# Interface changes in a minibinder against an LLM class flavin-dependent oxidoreductase

The target was an LLM class flavin-dependent oxidoreductase from Actinomycetes.

Target sequence: MPVPRPLHLAAEIGGRPRFDARHYTGLALLAERGTLDFVTLDDSFARPGPDAPAVLARVAPGTRRIGLVPAVTTTHTEPFHVSSAIATLDWVSRGRAGWSTAVSATAAEAALFGRRDAAPGDELWHEAGEVADVAARLWDSWDDDAEIRDVATGRFIDRDRLHYTDFTGRTFSVRGPAIVPRPPQGHPVTVIDGTGAAAREAAVRHADVVLVRADDPLTARTFREEIRNRVAAHGRSPDQLRVLVSLPVELHTSADAVGLARLIADWYGQGAADGFHLRPTDVERDLPLIVDGTVPVLQHHCLLRRFYPGATLREHLGLTRPAGRYARSPRPAGSTPPQPPHPRDETVRTPHTKDAIPGGRT

Starting binder sequence: MTPQERYDIFKDALPDDEIPSFIANQGEYSAFDYNRGLISKEEFLEELEEVKEILKDYDPSLKLEVYADEDGNVTDVKVV

In silico complex, binder last:
Amino acid sequence: MPVPRPLHLAAEIGGRPRFDARHYTGLALLAERGTLDFVTLDDSFARPGPDAPAVLARVAPGTRRIGLVPAVTTTHTEPFHVSSAIATLDWVSRGRAGWSTAVSATAAEAALFGRRDAAPGDELWHEAGEVADVAARLWDSWDDDAEIRDVATGRFIDRDRLHYTDFTGRTFSVRGPAIVPRPPQGHPVTVIDGTGAAAREAAVRHADVVLVRADDPLTARTFREEIRNRVAAHGRSPDQLRVLVSLPVELHTSADAVGLARLIADWYGQGAADGFHLRPTDVERDLPLIVDGTVPVLQHHCLLRRFYPGATLREHLGLTRPAGRYARSPRPAGSTPPQPPHPRDETVRTPHTKDAIPGGRT
Amino acid sequence: MTPQERYDIFKDALPDDEIPSFIANQGEYSAFDYNRGLISKEEFLEELEEVKEILKDYDPSLKLEVYADEDGNVTDVKVV
């Protein structure tokens, strides 16, 4: 008997700007009570405040199972920083991190960074894809067994288990290796909203989870089928990718919460999605109704789990822990053993391309 | 919110066949708080008795069963 594909559920917990981590911890705990796979937290360059990865790093110790997926605007964030921040989040959460890519093309955001015109959306999403690629290469630059713990001598690193990434992109280069050991999940989960065509190309190449904004189940199913086919065409397994429908949610009554469960069950039963990413209009009103009303109905119909299947976000999503790109495989007869890597180099920016140094940035 | 308050909010929006599992979910929510140290064992047992009374009032033939692991964390709350 084939095992049914489980329904995945996520929620956005952003809203009005807050600077108190206890607020976000409370929302994440509420989502965890509902056994949601993960929460997302949007990032905005229009407002000063702590960035989303830093906020969720503070949330992580107060939660046990919920996935933590901060948005990162790759247009304004150093590629090496993205890799390091999300690897750190994965370590402090013991394997519950992901990240959501975003680009910033609006005139207001371009003016904030001293530019009148935004770059074309295709170029921004191509760069976002390269950031996702280099982040994964940096996560893989440490083998799983690179850190040697010896009580008598202290911590020790096996330099034969560190690797150069040697990435050259359109606007930047990275030599590596990373300065953070390989994340507990191997790769923290990459989430991309693939509704737009350029973003969908980046998602097909790099995402573990693709969000799509669709108004009906036929459109959602069409997105899912296209994404799965294109993932396969790139040599990736479509069974190692999840397509979630991202829906706005506005709930005022208990009947609205039950109605949402029926909508989710109906779309899921049509094969429209692997799950749903819920975007509350008012998170403080809507999330309690989702958790208290929508979730129990889904669990009654055996669509949503009653307990987490494991400890990591990849386990919640039914995704394997990826082998590193330098992971040792059985050697073909007669092959030469790998050579030790050269000493680790720092990340190098291309001298005559975009300088993304974060120093004076907001 | 208490188990009784959540039940009162949702009972009229649910079909009859969904009500027992909804009542059990109120016990799971109390167990979540207990496992996290947000409420005491005594507070948890009080909430659980409230859930049992809701279930008894709904259908006296149904029972609530509570399961825990070796560390004392509650792992399941079921209607039987």

All structures and outcomes described here were predicted rather than measured, and real binding may differ.

## Helix 3 and the contact faces of helices 1 and 2

The first mutant carried I54V in binder helix 3, where the isoleucine had no lasting contact with the target. It came out behind the starting design in the prediction and was not kept. The valine made no lasting contact either. Elsewhere, binder R6 exchanged packing on target D292 for a hydrogen bond to its backbone, binder L14 settled against target V258, and binder D17 and N35 lost backbone hydrogen bonds to target H300 and R64. Removing a methyl group may have altered the binder's own packing and so affected the interface indirectly.

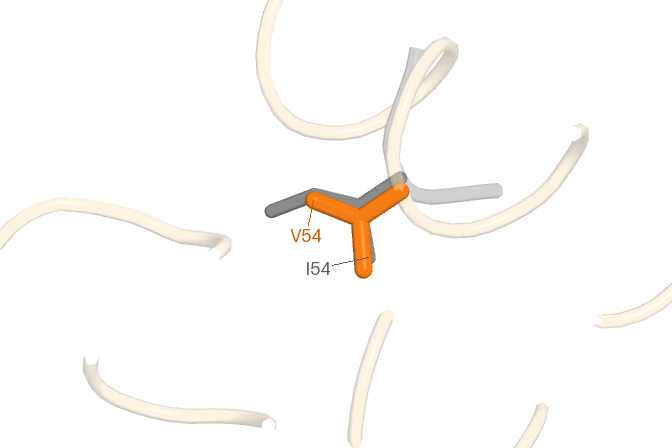
I54V is shown with the old side chain in gray and the new one in orange; target residues, blue in close-ups, are too distant to appear here. The close-ups each come from a single predicted structure, whose polar contacts are dashed; the text counts only contacts that most of the models share.

E18R+R36H changed two positions in helix 2. Binder E18 had rested on target H300 and hydrogen-bonded to H301, while binder R36 had formed a salt bridge with target E32 and lain against the similarly charged R64. The modelled interaction became much weaker, and the pair was dropped. The binder could not be placed reliably on the target. Reversing the charge beside the target histidines may have been unfavorable, but this mutant did not separate the two changes.

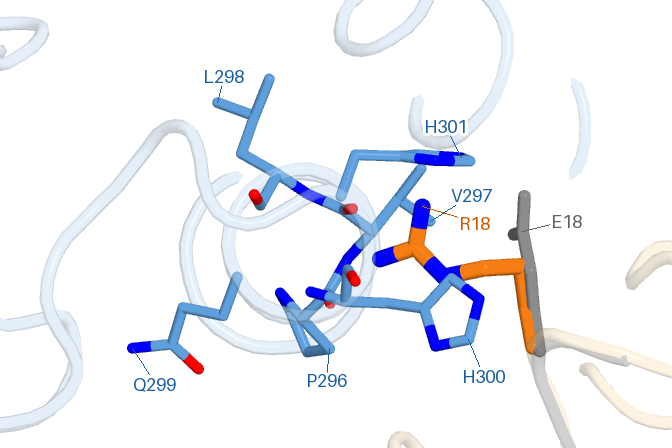
E18R is laid onto the earlier design's pose, beside target residues P296 to H301.

In F10V+F32W, one aromatic residue shrank and another grew. Binder F10 in helix 1 had packed against target S254, L289, D292 and G293, and binder F32 in helix 2 against target L29, E32 and R33. This mutant was expected to be a far weaker binder than the starting design. No dependable binding arrangement emerged. Valine could have left a gap, tryptophan could have crowded its site, or both.

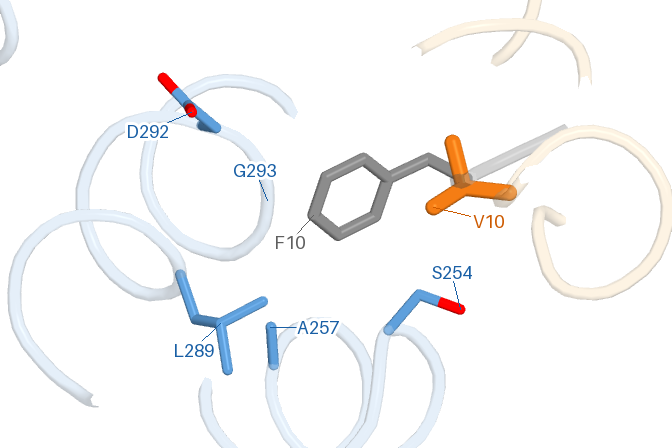
F10V is overlaid on the earlier pose with target S254, A257, L289, D292 and G293.

Y29E+V77D introduced two acidic side chains. Binder Y29 in helix 2 had lain on target R33, V291 and D292 and hydrogen-bonded to the V291 backbone; binder V77 in strand 2 had made a backbone hydrogen bond to target R306. The mutant fell far behind the starting design in the prediction, and its position on the target was uncertain. Replacing the tyrosine ring with a negative charge near target D292 was a plausible cause, although aspartate also tends to suit strands poorly.

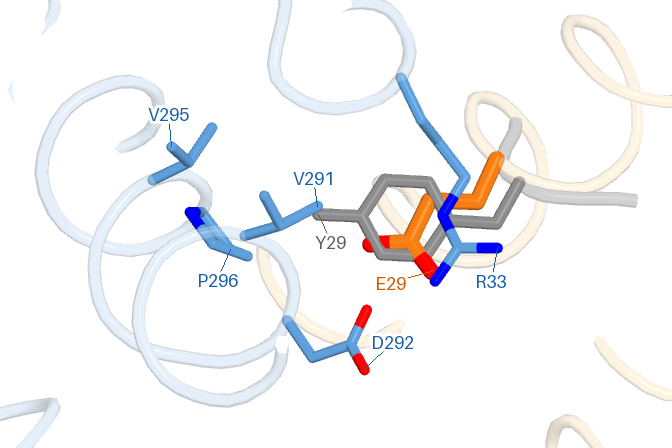
Y29E is shown with target R33, V291, D292, V295 and P296.

A13K lengthened a helix 1 residue whose methyl group had touched target S254. The modelled interaction weakened greatly, and alanine was retained. With no reliable pose, the lysine's contacts could not be assigned. A long, charged side chain probably fitted badly where the helix came so close to the target.

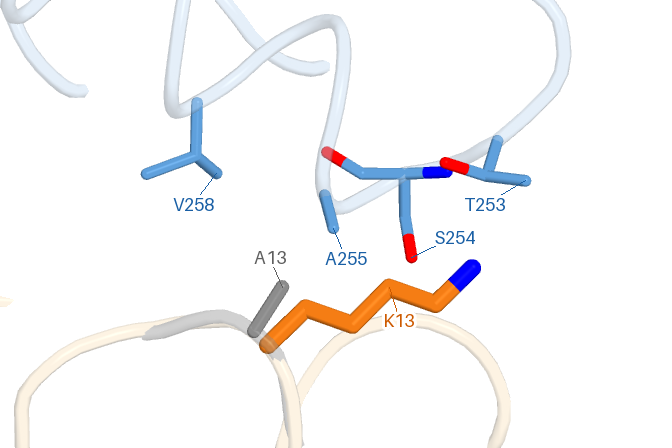
A13K is placed on the earlier pose near target T253, S254, A255 and V258.

R6E reversed a charge in helix 1, where the arginine had packed against target D292 close to the positive target R33. The prediction put this mutant far behind the starting design and gave it no convincing placement. Glutamate might have relieved repulsion from R33, but it would also have brought a negative charge up to D292.

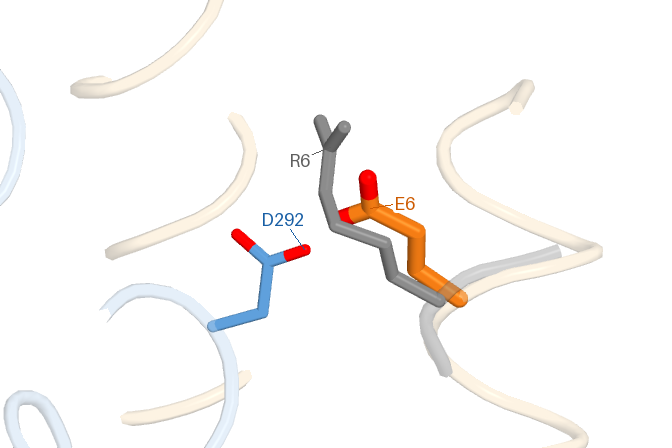
R6E is superimposed on the earlier pose beside target D292.

R6G removed the same binder side chain from its place near target D292 and R33. This mutant was also expected to bind far more weakly, so the starting design remained the best design so far. Again the pose was unresolved. Because glycine adds no charge, the two results together suggested that losing the arginine was itself costly, though glycine may also have loosened the helix.

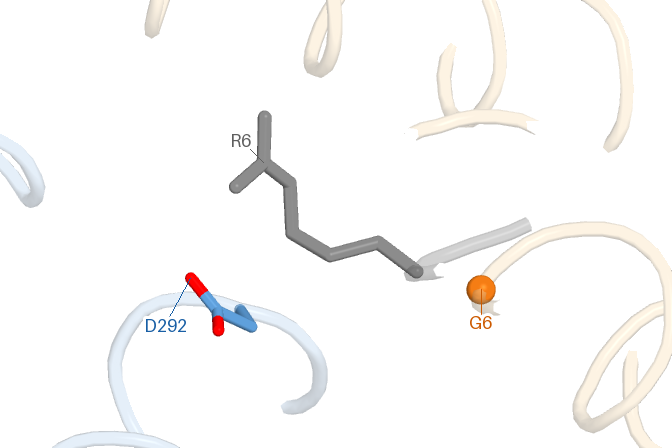
R6G is superimposed on the earlier pose beside target D292.

## The end of helix 2, near target E32 and R64

R36K kept the positive charge of a binder residue that had paired with target E32 while resting on target R64. The modelled interaction became weaker, and the change was set aside. Lysine still lay on R64, but it hydrogen-bonded to the backbone of target G62 and made no salt bridge with E32. Binder D17 also lost its backbone hydrogen bond to target H300. Lysine apparently kept the repulsion from R64 while giving up the attraction that had offset it.

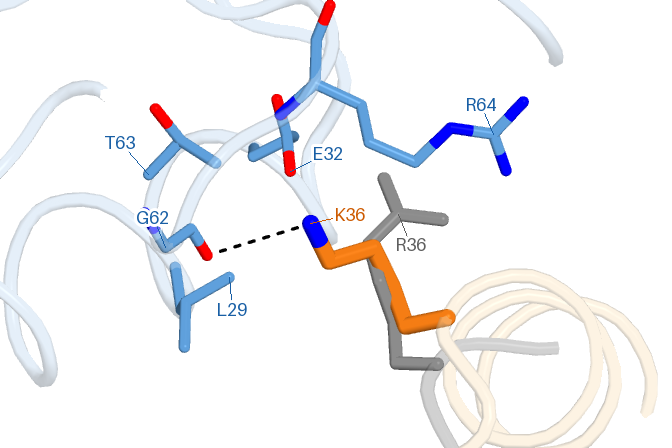
R36K is shown with target L29, E32, G62, T63 and R64.

R36H+K41E replaced the same arginine beside target E32 and R64, together with a helix 3 lysine that had no persistent target contact. This mutant came out far ahead in the prediction and became the best design so far, with both changes carried forward. The binder shifted, and its H36 hydrogen-bonded to target E32 while packing on R64. Binder E41 made no persistent contact, and the backbone hydrogen bond from binder D17 to target H300 disappeared.

A mostly neutral histidine may have kept a link to E32 without repelling R64, but K41E could have contributed through overall charge or the binder's fold, so neither change could be credited alone. The result also hinted that E18R had been the more damaging half of E18R+R36H.

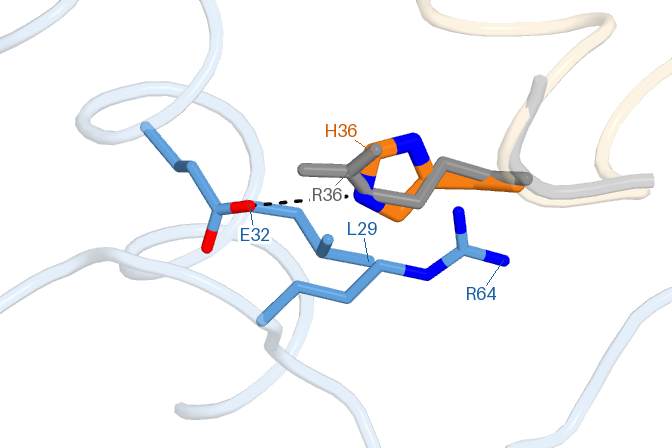
R36H is shown with target L29, E32 and R64.

## The packing surface and adjoining loops

F10G+L14A trimmed two hydrophobic side chains. Binder F10 had covered target S254, L289, D292 and G293, whereas binder L14, in the loop after helix 1, had only grazed target V258 and V297. Relative to the best design so far, the mutant was expected to be a much weaker binder, and it was discarded. It had no well-defined pose. Loss of the ring seemed the likelier cause, although a contribution from L14A could not be excluded.

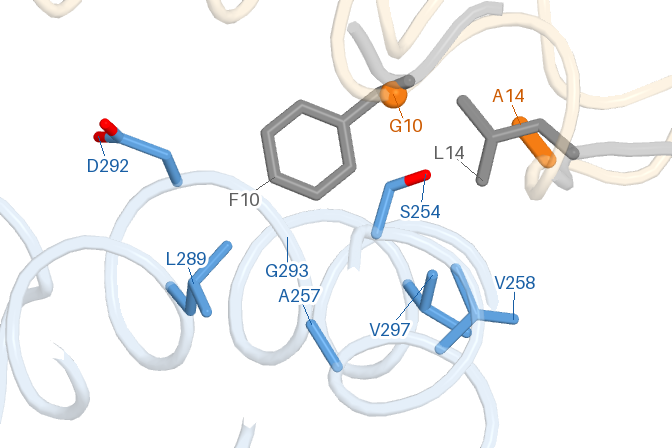
F10G+L14A is laid onto the earlier pose among target residues including S254, V258, L289, D292 and V297.

F10M+N35L put a flexible side chain in place of that ring on the patch around target L289. It also replaced binder N35 in helix 2, which had made a backbone hydrogen bond to target R64. The modelled interaction grew far weaker, and neither change was kept. The binder adopted a different pose, with M10 against target P296, V297 and H300 and L35 lacking any steady contact. Methionine may have been unable to hold the original site as a flat, rigid ring did, but its effect was not isolated.

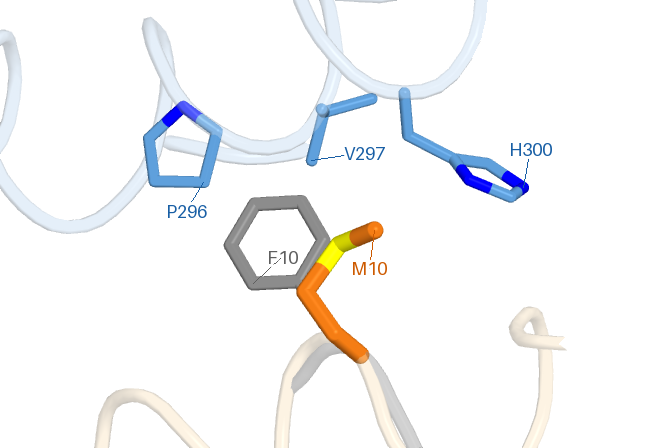
F10M is shown with target P296, V297 and H300, with the old binder laid onto the new pose.

F10H alone substituted a smaller, polar ring for the phenylalanine on target S254, L289, D292 and G293. It came out far behind the best design so far in the prediction, and no trustworthy complex was obtained. This single change suggested that a ring was not enough: the site seemed to need phenylalanine's combination of size, shape and hydrophobicity, consistent with the valine, glycine and methionine mutants.

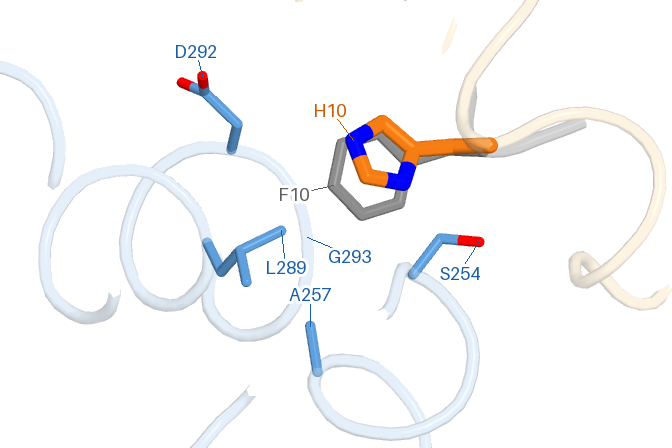
F10H is overlaid on the earlier pose with target S254, A257, L289, D292 and G293.

L14F+T75N altered two marginal contacts, those of binder loop residue L14 with target V258 and V297, and of binder T75 in strand 2 with target F307. Much weaker binding was predicted, and the pair was not retained. In a shifted pose, F14 packed against V297 and N75 still only brushed F307. Binder A13 gained contact with target V258, but binder D76 lost its salt bridge with target R306. The bulkier loop residue may have displaced the binder at the expense of that bridge, or T75N may have disturbed its neighbor.

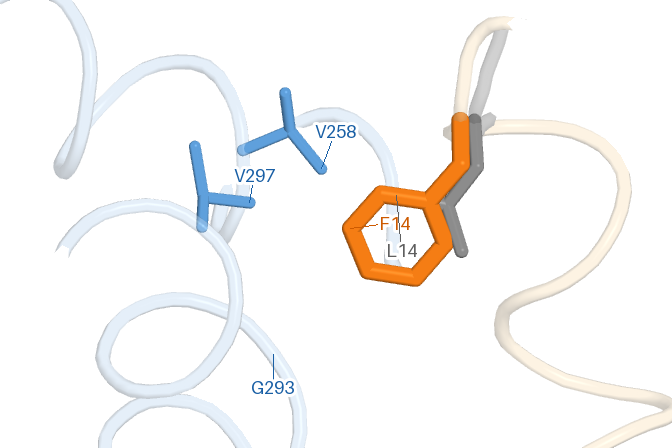
L14F is shown with target V258, G293 and V297, with the old binder laid onto the new pose.

F22H+L38N made two hydrophobic positions polar. Binder F22 in helix 2 had rested on target P296, and binder L38, in the following loop, had lightly touched target L29. The prediction placed this mutant far behind the best design so far and left its pose in doubt. Aromatic rings often stack well on proline, and histidine may have been a poorer partner, although L38N could also have removed useful packing.

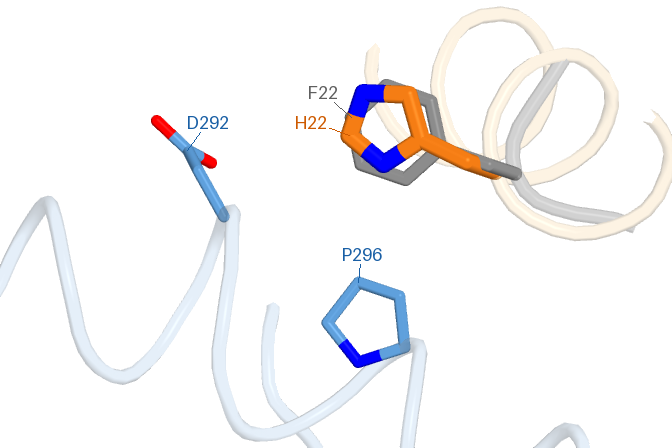
F22H is shown with target D292 and P296.

Both changes in N25M+F32W lay in helix 2. Binder N25 had contacted target P296 and hydrogen-bonded to Q299, and binder F32 had sat against target L29, E32 and R33. The modelled interaction was far weaker, leaving the best design so far unchanged. No reliable pose was found. F32W had now appeared in two such mutants, which suggested that tryptophan was too bulky, but it was never tested alone, and methionine lacked asparagine's polar amide.

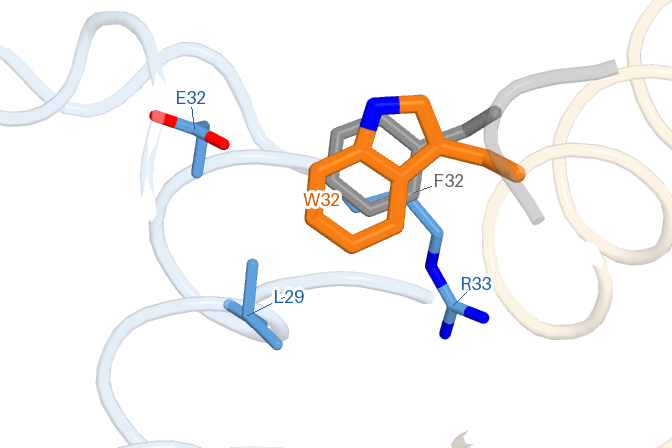
F32W is shown with target L29, E32 and R33.

P15K replaced a proline in the loop between binder helices 1 and 2 that had made only glancing contact with target R262. The mutant came out ahead of the best design so far in the prediction, and the change was kept. Lysine packed against R262 despite their like charges, and the pose shifted. Binder A13 reached target V258, and binder D17 hydrogen-bonded to target H300 through both backbone and side chain, while binder Y29 lost its packing on target D292. The local charges did not explain the gain; a more flexible loop may have let the flanking helices settle better.

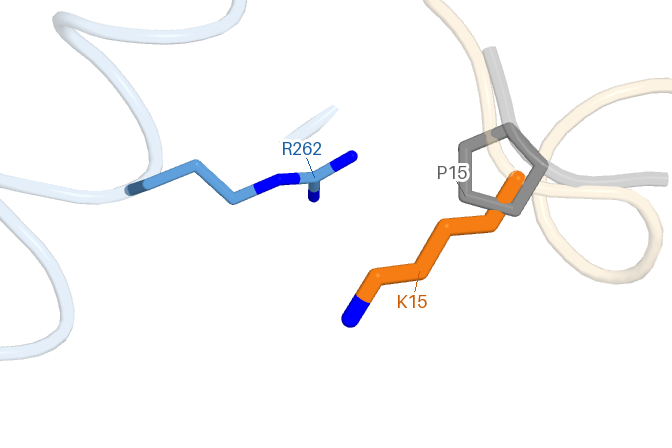
P15K is shown beside target R262.

## The whole interface

The best design overall carried P15K+R36H+K41E and was expected to be a far stronger binder than the starting design. Its interface was predicted with confidence.

Final binder sequence: MTPQERYDIFKDALKDDEIPSFIANQGEYSAFDYNHGLISEEEFLEELEEVKEILKDYDPSLKLEVYADEDGNVTDVKVV

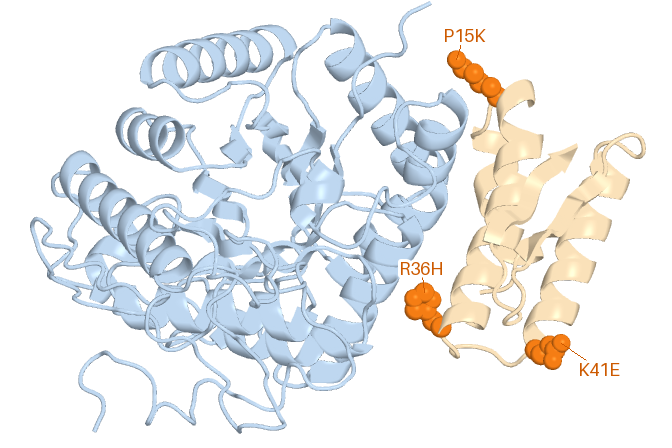
The final complex is shown with the target in pale blue, the binder in pale orange and the side chains that differ from the start as orange spheres.

The predictions favored a binder with an aromatic contact face: F10 on the patch around target L289 and G293, F22 on target P296, Y29 on target R33 and V291, and F32 on target L29, E32 and R33. The evidence was firmest for F10, since the others were changed only in pairs. Helix 1 also did best with arginine at position 6 and a small side chain at position 13.

Around this face, the favored design paired acidic binder residues with target arginines: E18 with R262, D33 with R33, and E28 and D76 with R306. Binder D17 and S21 hydrogen-bonded to target H300, and binder E18 to target H301. Histidine at binder position 36 was favored when accompanied by K41E, and lysine was preferred to proline at position 15.

The predictions argued against making the binder's aromatic residues smaller or more polar, removing R6, or placing lysine at position 13 or 36. Less certainly, they disfavored larger rings at positions 14 and 32 and a positive charge at position 18. Even away from the interface, they favored keeping isoleucine at position 54 over trimming it to valine.